An antibody Fv against the biotin carboxyl carrier protein of Paracoccus

The binder covers a patch of strands and loops on the Paracoccus biotin carboxyl carrier protein. The strands and the turn between them present exposed backbone, small nonpolar side chains, a tyrosine and an arginine, while the flanking loops carry aspartates. All structures and binding outcomes here are computed predictions, with no experimental measurement behind them.

Target sequence: MFDKQDLTRLLDAMRAHGVGALEIEGGDMFLRLVLPAGPAPSAITPAQPATATAAARSPDIGRFLPRGSDDGLPALAPGHAVRTGELLGYVAQGAVRAPVIAPADGTIASQIPEPGTLFGHGDTVLTLETKP

Starting binder: VH: QVQLQQSGPEVVKPGASVKMSCKASGYTETNYLMHWVRQKPGQGLDWIGYIDVGNGGTDYDEKFKGKATLTSDTSTSTAYMELSSLRSEDTAVYYCARLAVLRPGKEPKEYWGQGTLVTVSS VL: DIVMTQSPDSLAVSLGERVTMNCKSSQSLFFSSYQKNALAWYQQKPGQSPKLLIYWASTRASGVPDRFSGSGSGTDFTLTISSVQAEDVAVYYCQQLLNGYTFGGGTKLEIK

The predicted pose of the binder on its target:
């Protein structure tokens, strides 16, 4: 059996020699090591000087309807200030309107989606710029 | 007070077309769905389709595609339905309505016009 | 397309009797995010436009007497009138609101 140090040495050797996968089979032993072929280490760029964002996410699969649709409320636009729990719009199935809710106080930082845009559960519908 | 006022009754011959109107008043919204529903004499309610009065988008039940055409005029707050190639079985009352919308924590409101009787008779 | 079937087609009852009528959908009307069924009940009195009675299968609309109640889930739904009044003479319709706006065929209530 390979111990943790053995596996680390094998992985390091694989990296040093550009080997993406190693299989060792012998007797009743089988070992498979696969280096992730994933992207380079992410995001080294220092991106943000003390701003924060929050995503207002779709509560279900459905098509977007903006605030102001059959609700008597004023429409929203980028730059509008909103509070935690404020209605931002809907995703709809038939007559059912699932509310898209502001997760935090902030300012709408993204465009308002086109009416009828399809969203899945948990998809980002709008982004907010929040205060740290 | 929201009101939906429909145009008066029509008597037409088979093969004709008819265009009826539904004028909305008392609304503060400019974007809503106007639905149309057929009720034949002594029969139930039959959903025809809707028009989104804000953008003109329509949806129809399959059996009314090619039979009904929905339009709207936002400047007059009026929705229209045209029925083509009328037959005796198209004799019915035709309602316009804002149907119930289901939202959590909100009571739906619905509004119906008084209906337009269309009689197709030779 | 969701098919809505109501039964019976008609009922005749005495004042004060309990009335039950049924609505079946060809598909479940359960909306999992809200744990509720997208079904409405309407009352249409003679010569009038329909009026909403019940939404979300069991929630009474404002102004609807508490003798009206809705129950059921999934594909099977029931409207109950606990003590029928003279003004309850009407046709009652169910409507699915999940994937469209389909009405049932109606149940006519009469007083004998």
């Amino acid at each position: 059996m390979f111990d943790k140090q053995d596996l680390t040495r094998l992985l390091d050797a694989m990296r040093a020699h550009g080997v993406g996968a190693l299989e060792i089979e012998g007797g009743d032993m089988f070992l498979r090591l696969v280096l992730p072929a994933g992207p380079a280490p992410s995001a080294i760029t220092p991106a943000q000087p003390a701003t924060a964002t929050a995503a207002a996410r779709s509560p279900d699969i459905g098509r977007f309807l903006p605030r102001g649709s059959d609700d008597g409320l004023p429409a929203l636009a980028p730059g509008h200030a909103v509070r935690t729990g404020e209605l931002l719009g809907y995703v709809a199935q038939g007559a059912v309107r699932a509310p898209v809710i502001a997760p935090a106080d902030g300012t709408i930082a993204s465009q308002i989606p086109e009416p009828g845009t399809l969203f899945g559960h948990g998809d980002t519908v709008l982004t907010l710029e929040t205060k740290p | 007070q929201v009101q939906l006022q429909q145009s008066g009754p029509e008597v037409v011959k088979p093969g004709a077309s008819v265009k009826m109107s539904c004028k909305a008043s008392g609304y503060t919204e400019t974007n809503y769905l106007m639905h149309w529903v057929r009720q034949k004499p002594g029969q139930g309610l039959d959903w025809i389709g809707y028009i989104d009065v804000g953008n003109g988008g329509t949806d129809y039940d399959e059996k009314f595609k090619g039979k009904a055409t929905l339009t709207s005029d936002t400047s007059t707050s009026t929705a229209y339905m045209e029925l083509s190639s009328l037959r005796s079985e198209d004799t019915a009352v035709y309602y316009c309505a804002r149907l119930a919308v289901l939202r959590p924590g909100k009571e739906p409101k619905e509004y119906w016009g008084q209906g337009t009787l269309v009689t197709v008779s030779s | 397309d969701i098919v809505m079937t109501q039964s019976p087609d008609s009922l005749a009852v005495s004042l004060g009797e309990r009335v039950t009528m049924n609505c079946k959908s060809s598909q479940s009307l359960f909306f999992s995010s809200y744990q509720k069924n997208a079904l409405a009940w309407y009352q249409q009195k003679p010569g009038q436009s329909p009026k909403l009675l019940i939404y979300w299968a069991s929630t009474r609309a404002s102004g609807v007497p508490d003798r009206f109640s809705g129950s059921g889930s999934g594909t099977d739904f029931t409207l109950t009138i606990s003590s029928v009044q003279a003004e309850d003479v009407a046709v009652y319709y169910c409507q699915q609101l999940l994937n469209g706006y389909t009405f049932g065929g109606g149940t006519k209530l009469e007083i004998k």

Numbering is sequential along each chain and follows no antibody scheme. Binder residues are marked heavy or light, and all others belong to the target. At the start, CDR-H3 and CDR-L3 hydrogen-bond to the target's backbone between G94 and R97, CDR-L1 reaches D60, and CDR-H1 lies by D70. This design is the first running best.

Trial 1. For this binder, heavy R103→V is predicted to be roughly binding-neutral. The arginine, in CDR-H3, rests against D71, Y90 and R97; valine keeps Y90 and R97, while light Y34 loses its contact with V96 and its hydrogen bonds to the target's backbone. Packing seems to matter more here than positive charge. The starting design stays.

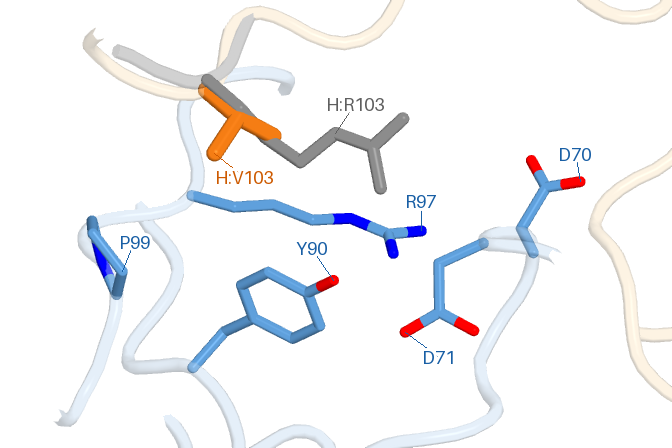
Heavy R103→V beside target D71, Y90 and R97, with the old side chain gray, the new one orange and target residues blue. Only one of the repeated predictions is pictured each time, with dashes for its possible hydrogen bonds; some don't hold up in repeat predictions, and the text doesn't count them.

Trial 2. In terms of predicted binding, light F31→Y makes the binder superior to the running best. The phenylalanine, in CDR-L1, lies against D60, Q93 and V96. Tyrosine stays on D60 and V96 and adds a hydrogen bond to D60, a natural partner for its hydroxyl. That bond plausibly outweighs the lost Q93 contact and the loosening of light Y34 from A98 and P99. The replacement is carried forward.

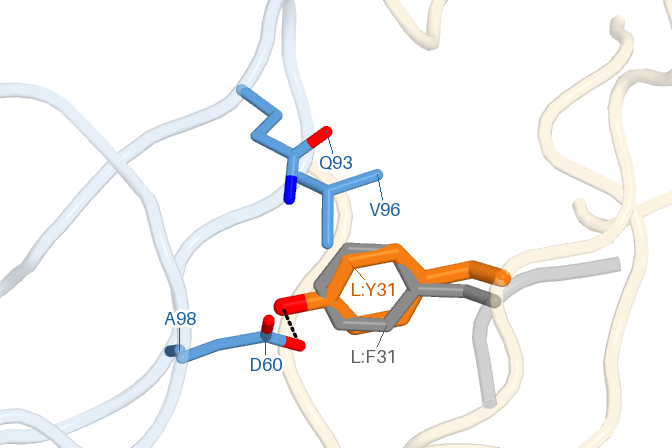
Light F31→Y with target D60, Q93, V96 and A98.

Trial 3. In comparison to the running best, the binder carrying heavy V101→D shows essentially no change in computed affinity. This CDR-H3 valine touches D70 and R97. Aspartate touches A95 and R97 but brings its negative charge close to D70. Meanwhile heavy R103 gains a hydrogen bond to the backbone of S69 and approaches the like charge of R97. Gains and penalties may cancel, and valine is retained.

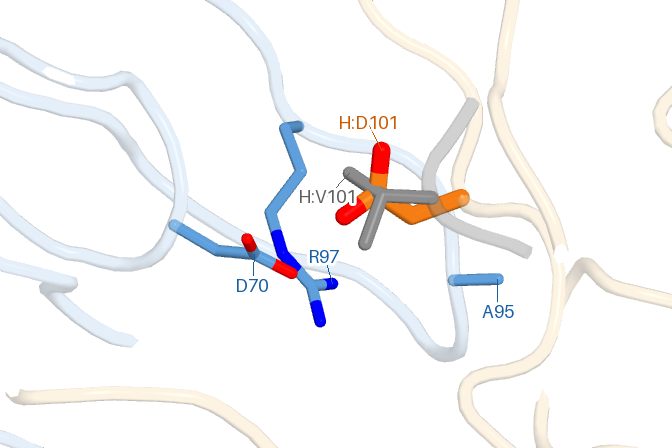
Heavy V101→D with target D70, A95 and R97.

Trial 4. The binder with light Y34→I is expected to bind the target more avidly than the running best. This CDR-L1 tyrosine touches V96 and hydrogen-bonds to the backbone of R97; isoleucine instead sits against A98. Light Y31 gains contact with Q93 and A98 but gives up its hydrogen bond to D60. Heavy R103 trades a hydrogen bond to Y90 for one to the backbone of D70, and heavy E29 leaves G72. A closer nonpolar fit around A98 may more than repay the lost bonds. Isoleucine is carried forward.

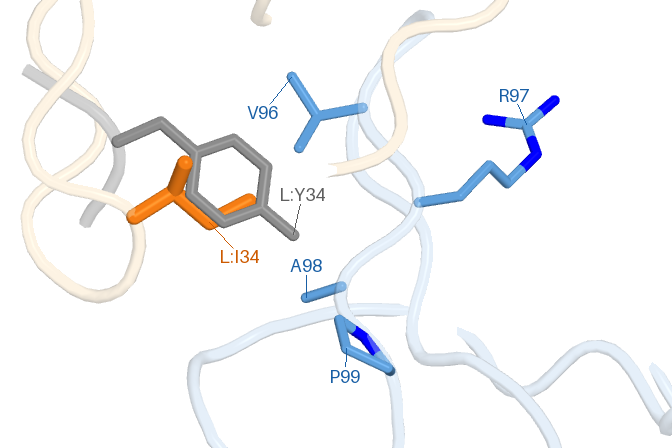
Light Y34→I with target V96, R97, A98 and P99.

Trial 5. Under the light I34→V variant, interaction with the target is predicted to be disfavoured. Isoleucine reaches A98, whereas valine, one carbon smaller, makes no consistent contact with the target. Nonpolar character alone is apparently insufficient without the length to span the gap. Isoleucine stays.

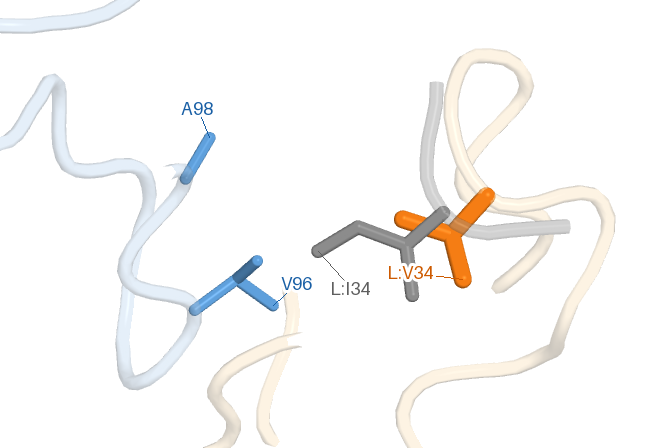
Light I34→V with target V96 and A98.

Trial 6. With the running best as the baseline, heavy R103→G sharply lowers predicted affinity. The arginine hydrogen-bonds to the backbone of S69 and D70 and leans on Y90 and R97. The glycine variant cannot be placed reliably on the target, so its contacts are unknown. Since valine is tolerated in trial 1, the likely trouble is the absence of side-chain packing, added flexibility in CDR-H3, or both. Arginine stays.

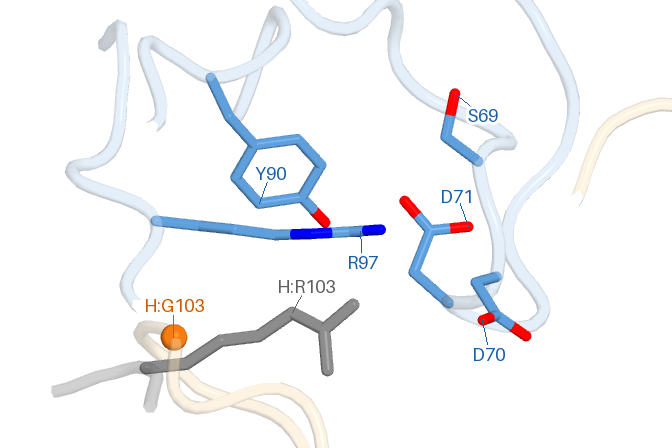
Heavy R103→G with target S69, D70, Y90 and R97.

Trial 7. For this binder, light S33→H greatly hinders modelled binding. The serine, in CDR-L1, nestles against D60 and hydrogen-bonds to it. Histidine loses both interactions and touches P59 instead, while light Y31 regains its bond to D60 but comes away from Q93 and A98. The ring is probably too bulky to take the place of a small hydroxyl beside the aspartate. Serine is kept.

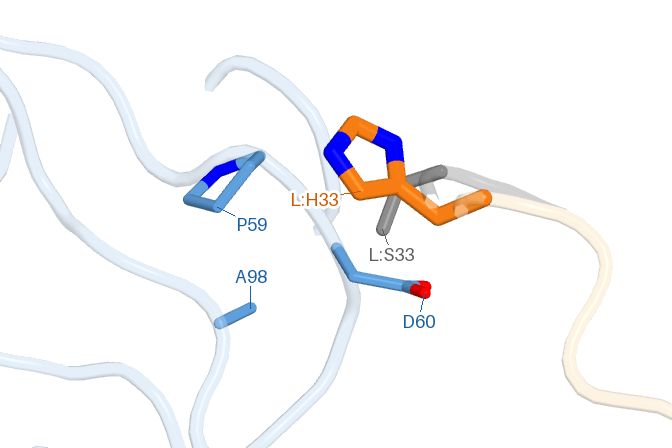
Light S33→H with target P59, D60 and A98.

Trial 8. In terms of predicted binding, heavy L102→Y makes the binder far inferior to the running best. Either residue at this CDR-H3 position pairs its backbone with those of A95 and R97, but leucine's side chain covers V96 and tyrosine's meets A95. Light Y31 also loses A98, though heavy R103 gains a hydrogen bond to Y90. With the backbone pairing intact, the loss suggests that an aliphatic group fits over V96 better than a broad ring. Leucine is kept.

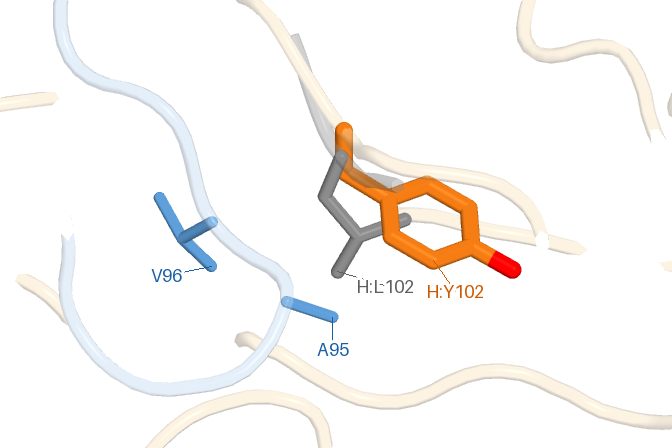
Heavy L102→Y with target A95 and V96.

Trial 9. In comparison to the running best, the binder carrying heavy Y32→R shows a large loss of computed affinity. The CDR-H1 tyrosine lies against D70. Arginine might seem a good partner for that acid, yet it makes only a backbone hydrogen bond. The salt bridge from heavy R98 to D70 and the backbone bond from heavy N31 both disappear. This disruption seems to cost much more than is gained by easing the like-charge approach of heavy E29 to D70. Tyrosine stays.

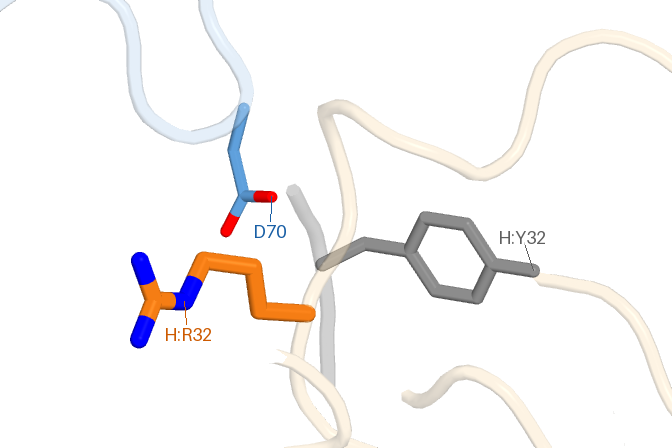
Heavy Y32→R with target D70.

Trial 10. The binder with heavy N31→T is expected to bind about as avidly as the running best. Asparagine and threonine at this CDR-H1 position make the same backbone-to-backbone hydrogen bond with D70, which presumably leaves the side chain little to contribute. The replacement is not adopted.

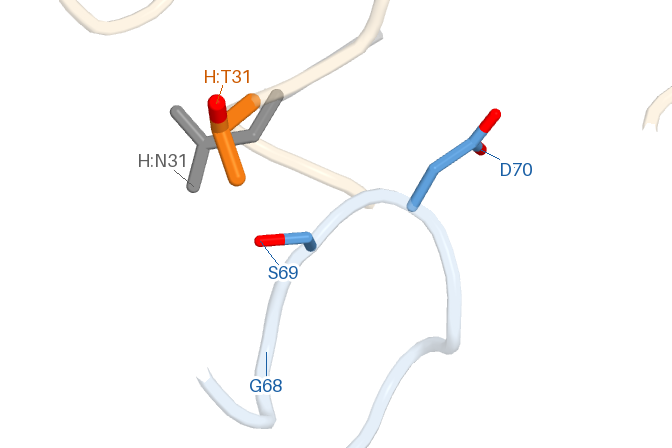
Heavy N31→T with target G68, S69 and D70.

Trial 11. Under the heavy N31→Y variant, interaction with the target is predicted to be largely unaffected. The backbone bond to D70 again survives, and the ring adds contact with P66 and S69. Touching more of this loop brings no evident benefit, perhaps because the ring remains mostly exposed. Asparagine stays.

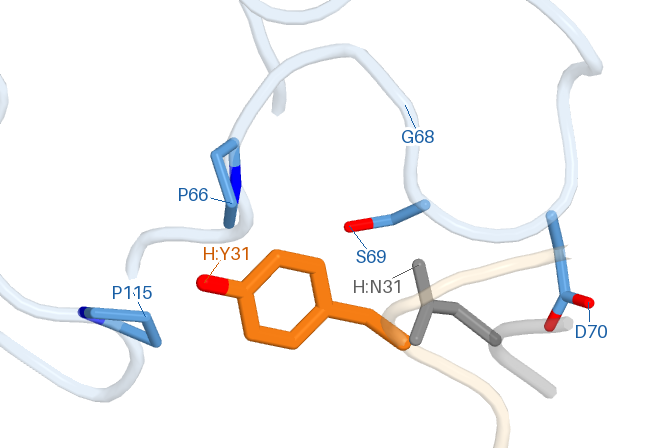
Heavy N31→Y with target P66, S69 and D70.

Trial 12. With the running best as the baseline, light Y31→N lowers modelled affinity. The tyrosine now spreads across D60, Q93, V96 and A98. Asparagine offers only a hydrogen bond to D60, which appears to be a poor exchange for the packing of an aromatic ring. Tyrosine is retained.

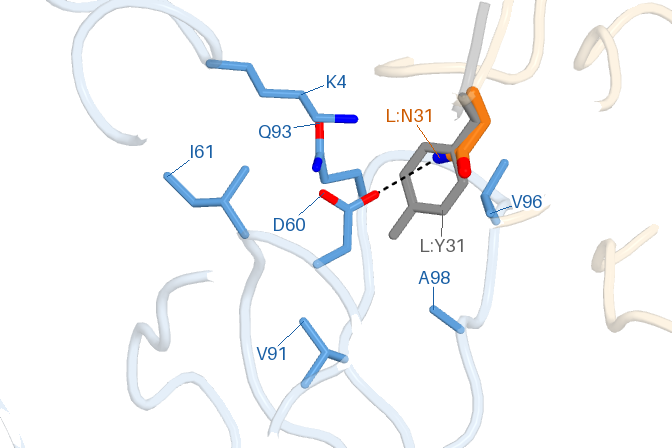
Light Y31→N with target D60, Q93, V96 and A98.

Trial 13. For this binder, heavy P104→K is predicted to hinder binding severely. The CDR-H3 proline rests on P99. The lysine variant yields no trustworthy arrangement with the target, so no new contacts can explain the result. Proline may both supply a compact nonpolar surface and hold the loop in shape for backbone pairing. It stays.

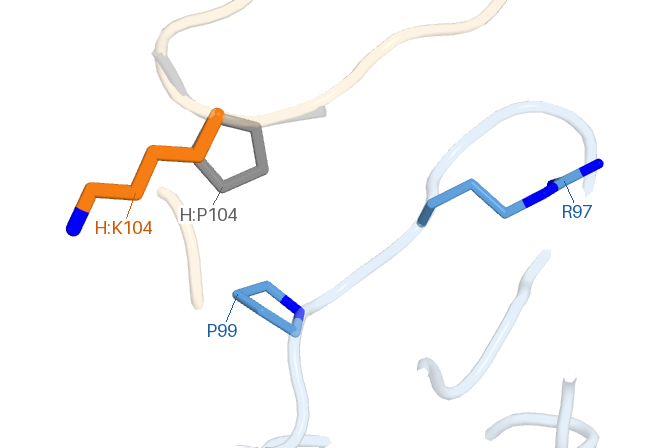
Heavy P104→K, with the variant laid onto the earlier design's pose, beside target R97 and P99.

Trial 14. In terms of predicted binding, light S33→V leaves the binder far inferior to the running best. Valine touches P59 and D60 but cannot make serine's hydrogen bond to the aspartate. Light Y31 picks up a bond to D60 and loses Q93. Histidine and valine both forfeit the serine's bond and both add bulk, which points to a need for a small hydrogen-bond donor. Serine remains.

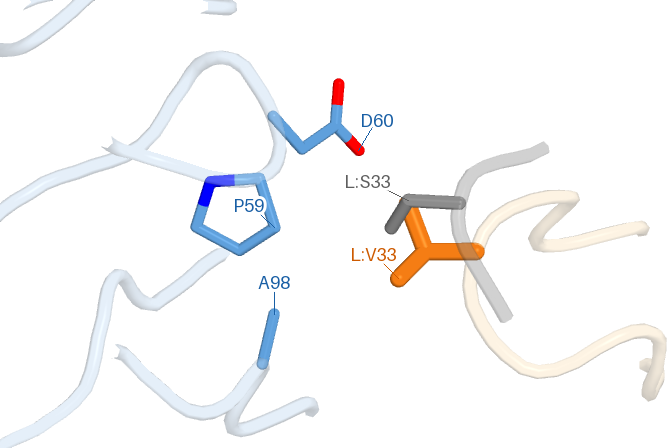
Light S33→V with target P59, D60 and A98.

Trial 15. In comparison to the running best, the binder carrying heavy L33→E shows a gain in computed affinity. The CDR-H1 leucine only grazes R97, whereas glutamate forms a salt bridge with it, and no other contact changes. The gain probably comes from giving the target's arginine a complementary charge at a position that had little to lose. Glutamate is carried forward.

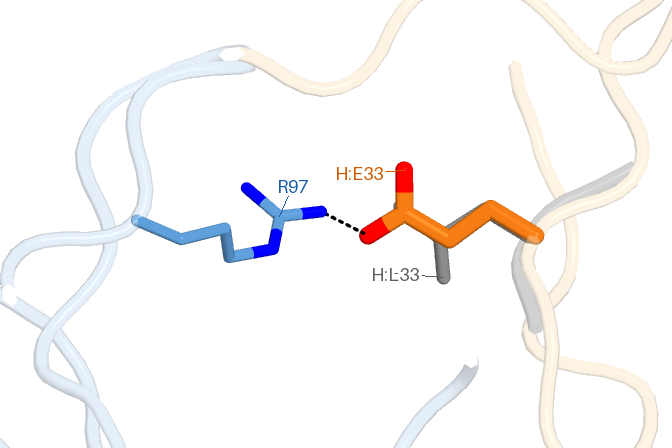
Heavy L33→E, with the old binder laid onto the new pose, beside target R97.

Trial 16. The binder with light Y31→N, now in the presence of heavy E33, is expected to bind less avidly than the running best. Asparagine again exchanges the ring's contacts with D60, Q93, V96 and A98 for a hydrogen bond to D60, and this time light L98 also loses its backbone bond to G94. The new salt bridge does not seem to make the ring dispensable. Tyrosine stays.

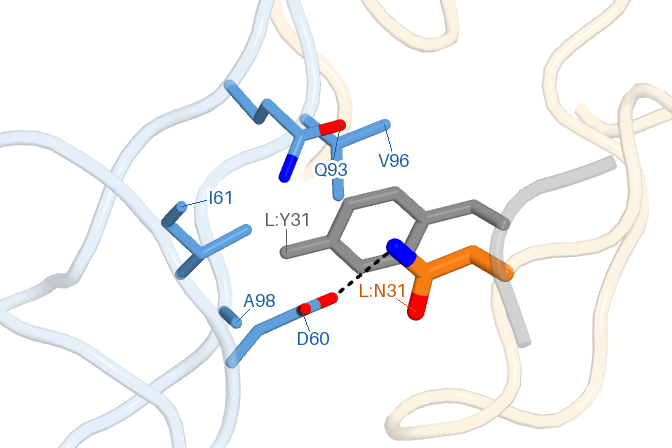
Light Y31→N with target D60, I61, Q93, V96 and A98.

The best design overall carries light F31→Y + light Y34→I + heavy L33→E. It is predicted to bind far better than the start, and its interface is modelled with confidence.

Final binder: VH: QVQLQQSGPEVVKPGASVKMSCKASGYTETNYEMHWVRQKPGQGLDWIGYIDVGNGGTDYDEKFKGKATLTSDTSTSTAYMELSSLRSEDTAVYYCARLAVLRPGKEPKEYWGQGTLVTVSS VL: DIVMTQSPDSLAVSLGERVTMNCKSSQSLFYSSIQKNALAWYQQKPGQSPKLLIYWASTRASGVPDRFSGSGSGTDFTLTISSVQAEDVAVYYCQQLLNGYTFGGGTKLEIK

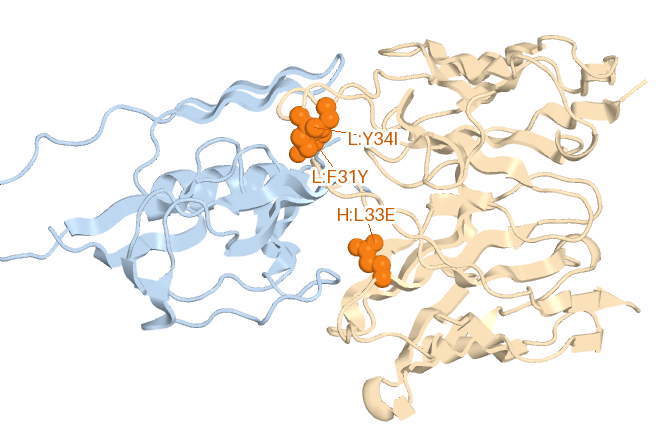
The whole final complex, with the target pale blue, the binder pale orange and the side chains that differ from the start as orange spheres.

The predictions favour a binder that follows the target's exposed backbone, with heavy L102 and light L97, L98 and Y101 hydrogen-bonding to G94, A95 and R97. Around these bonds they favour closely fitted packing: leucine at heavy 102 over V96, proline at heavy 104 on P99, a side chain at heavy 103 that reaches Y90 and R97, isoleucine at light 34 against A98, and an aromatic ring, preferably tyrosine, at light 31. The target's charges are best met by glutamate at heavy 33 for R97, serine at light 33 for D60, and heavy R98, with heavy Y32 alongside, for D70. Heavy 31, which bonds through its backbone, and heavy 101 tolerate the replacements tried.

The predictions argue against glycine at heavy 103, lysine at heavy 104, tyrosine at heavy 102, added bulk at light 33, and side chains too short to pack at light 31 or 34. They favour a complementary charge where it adds a salt bridge, but not where it displaces an existing one, as arginine does at heavy 32.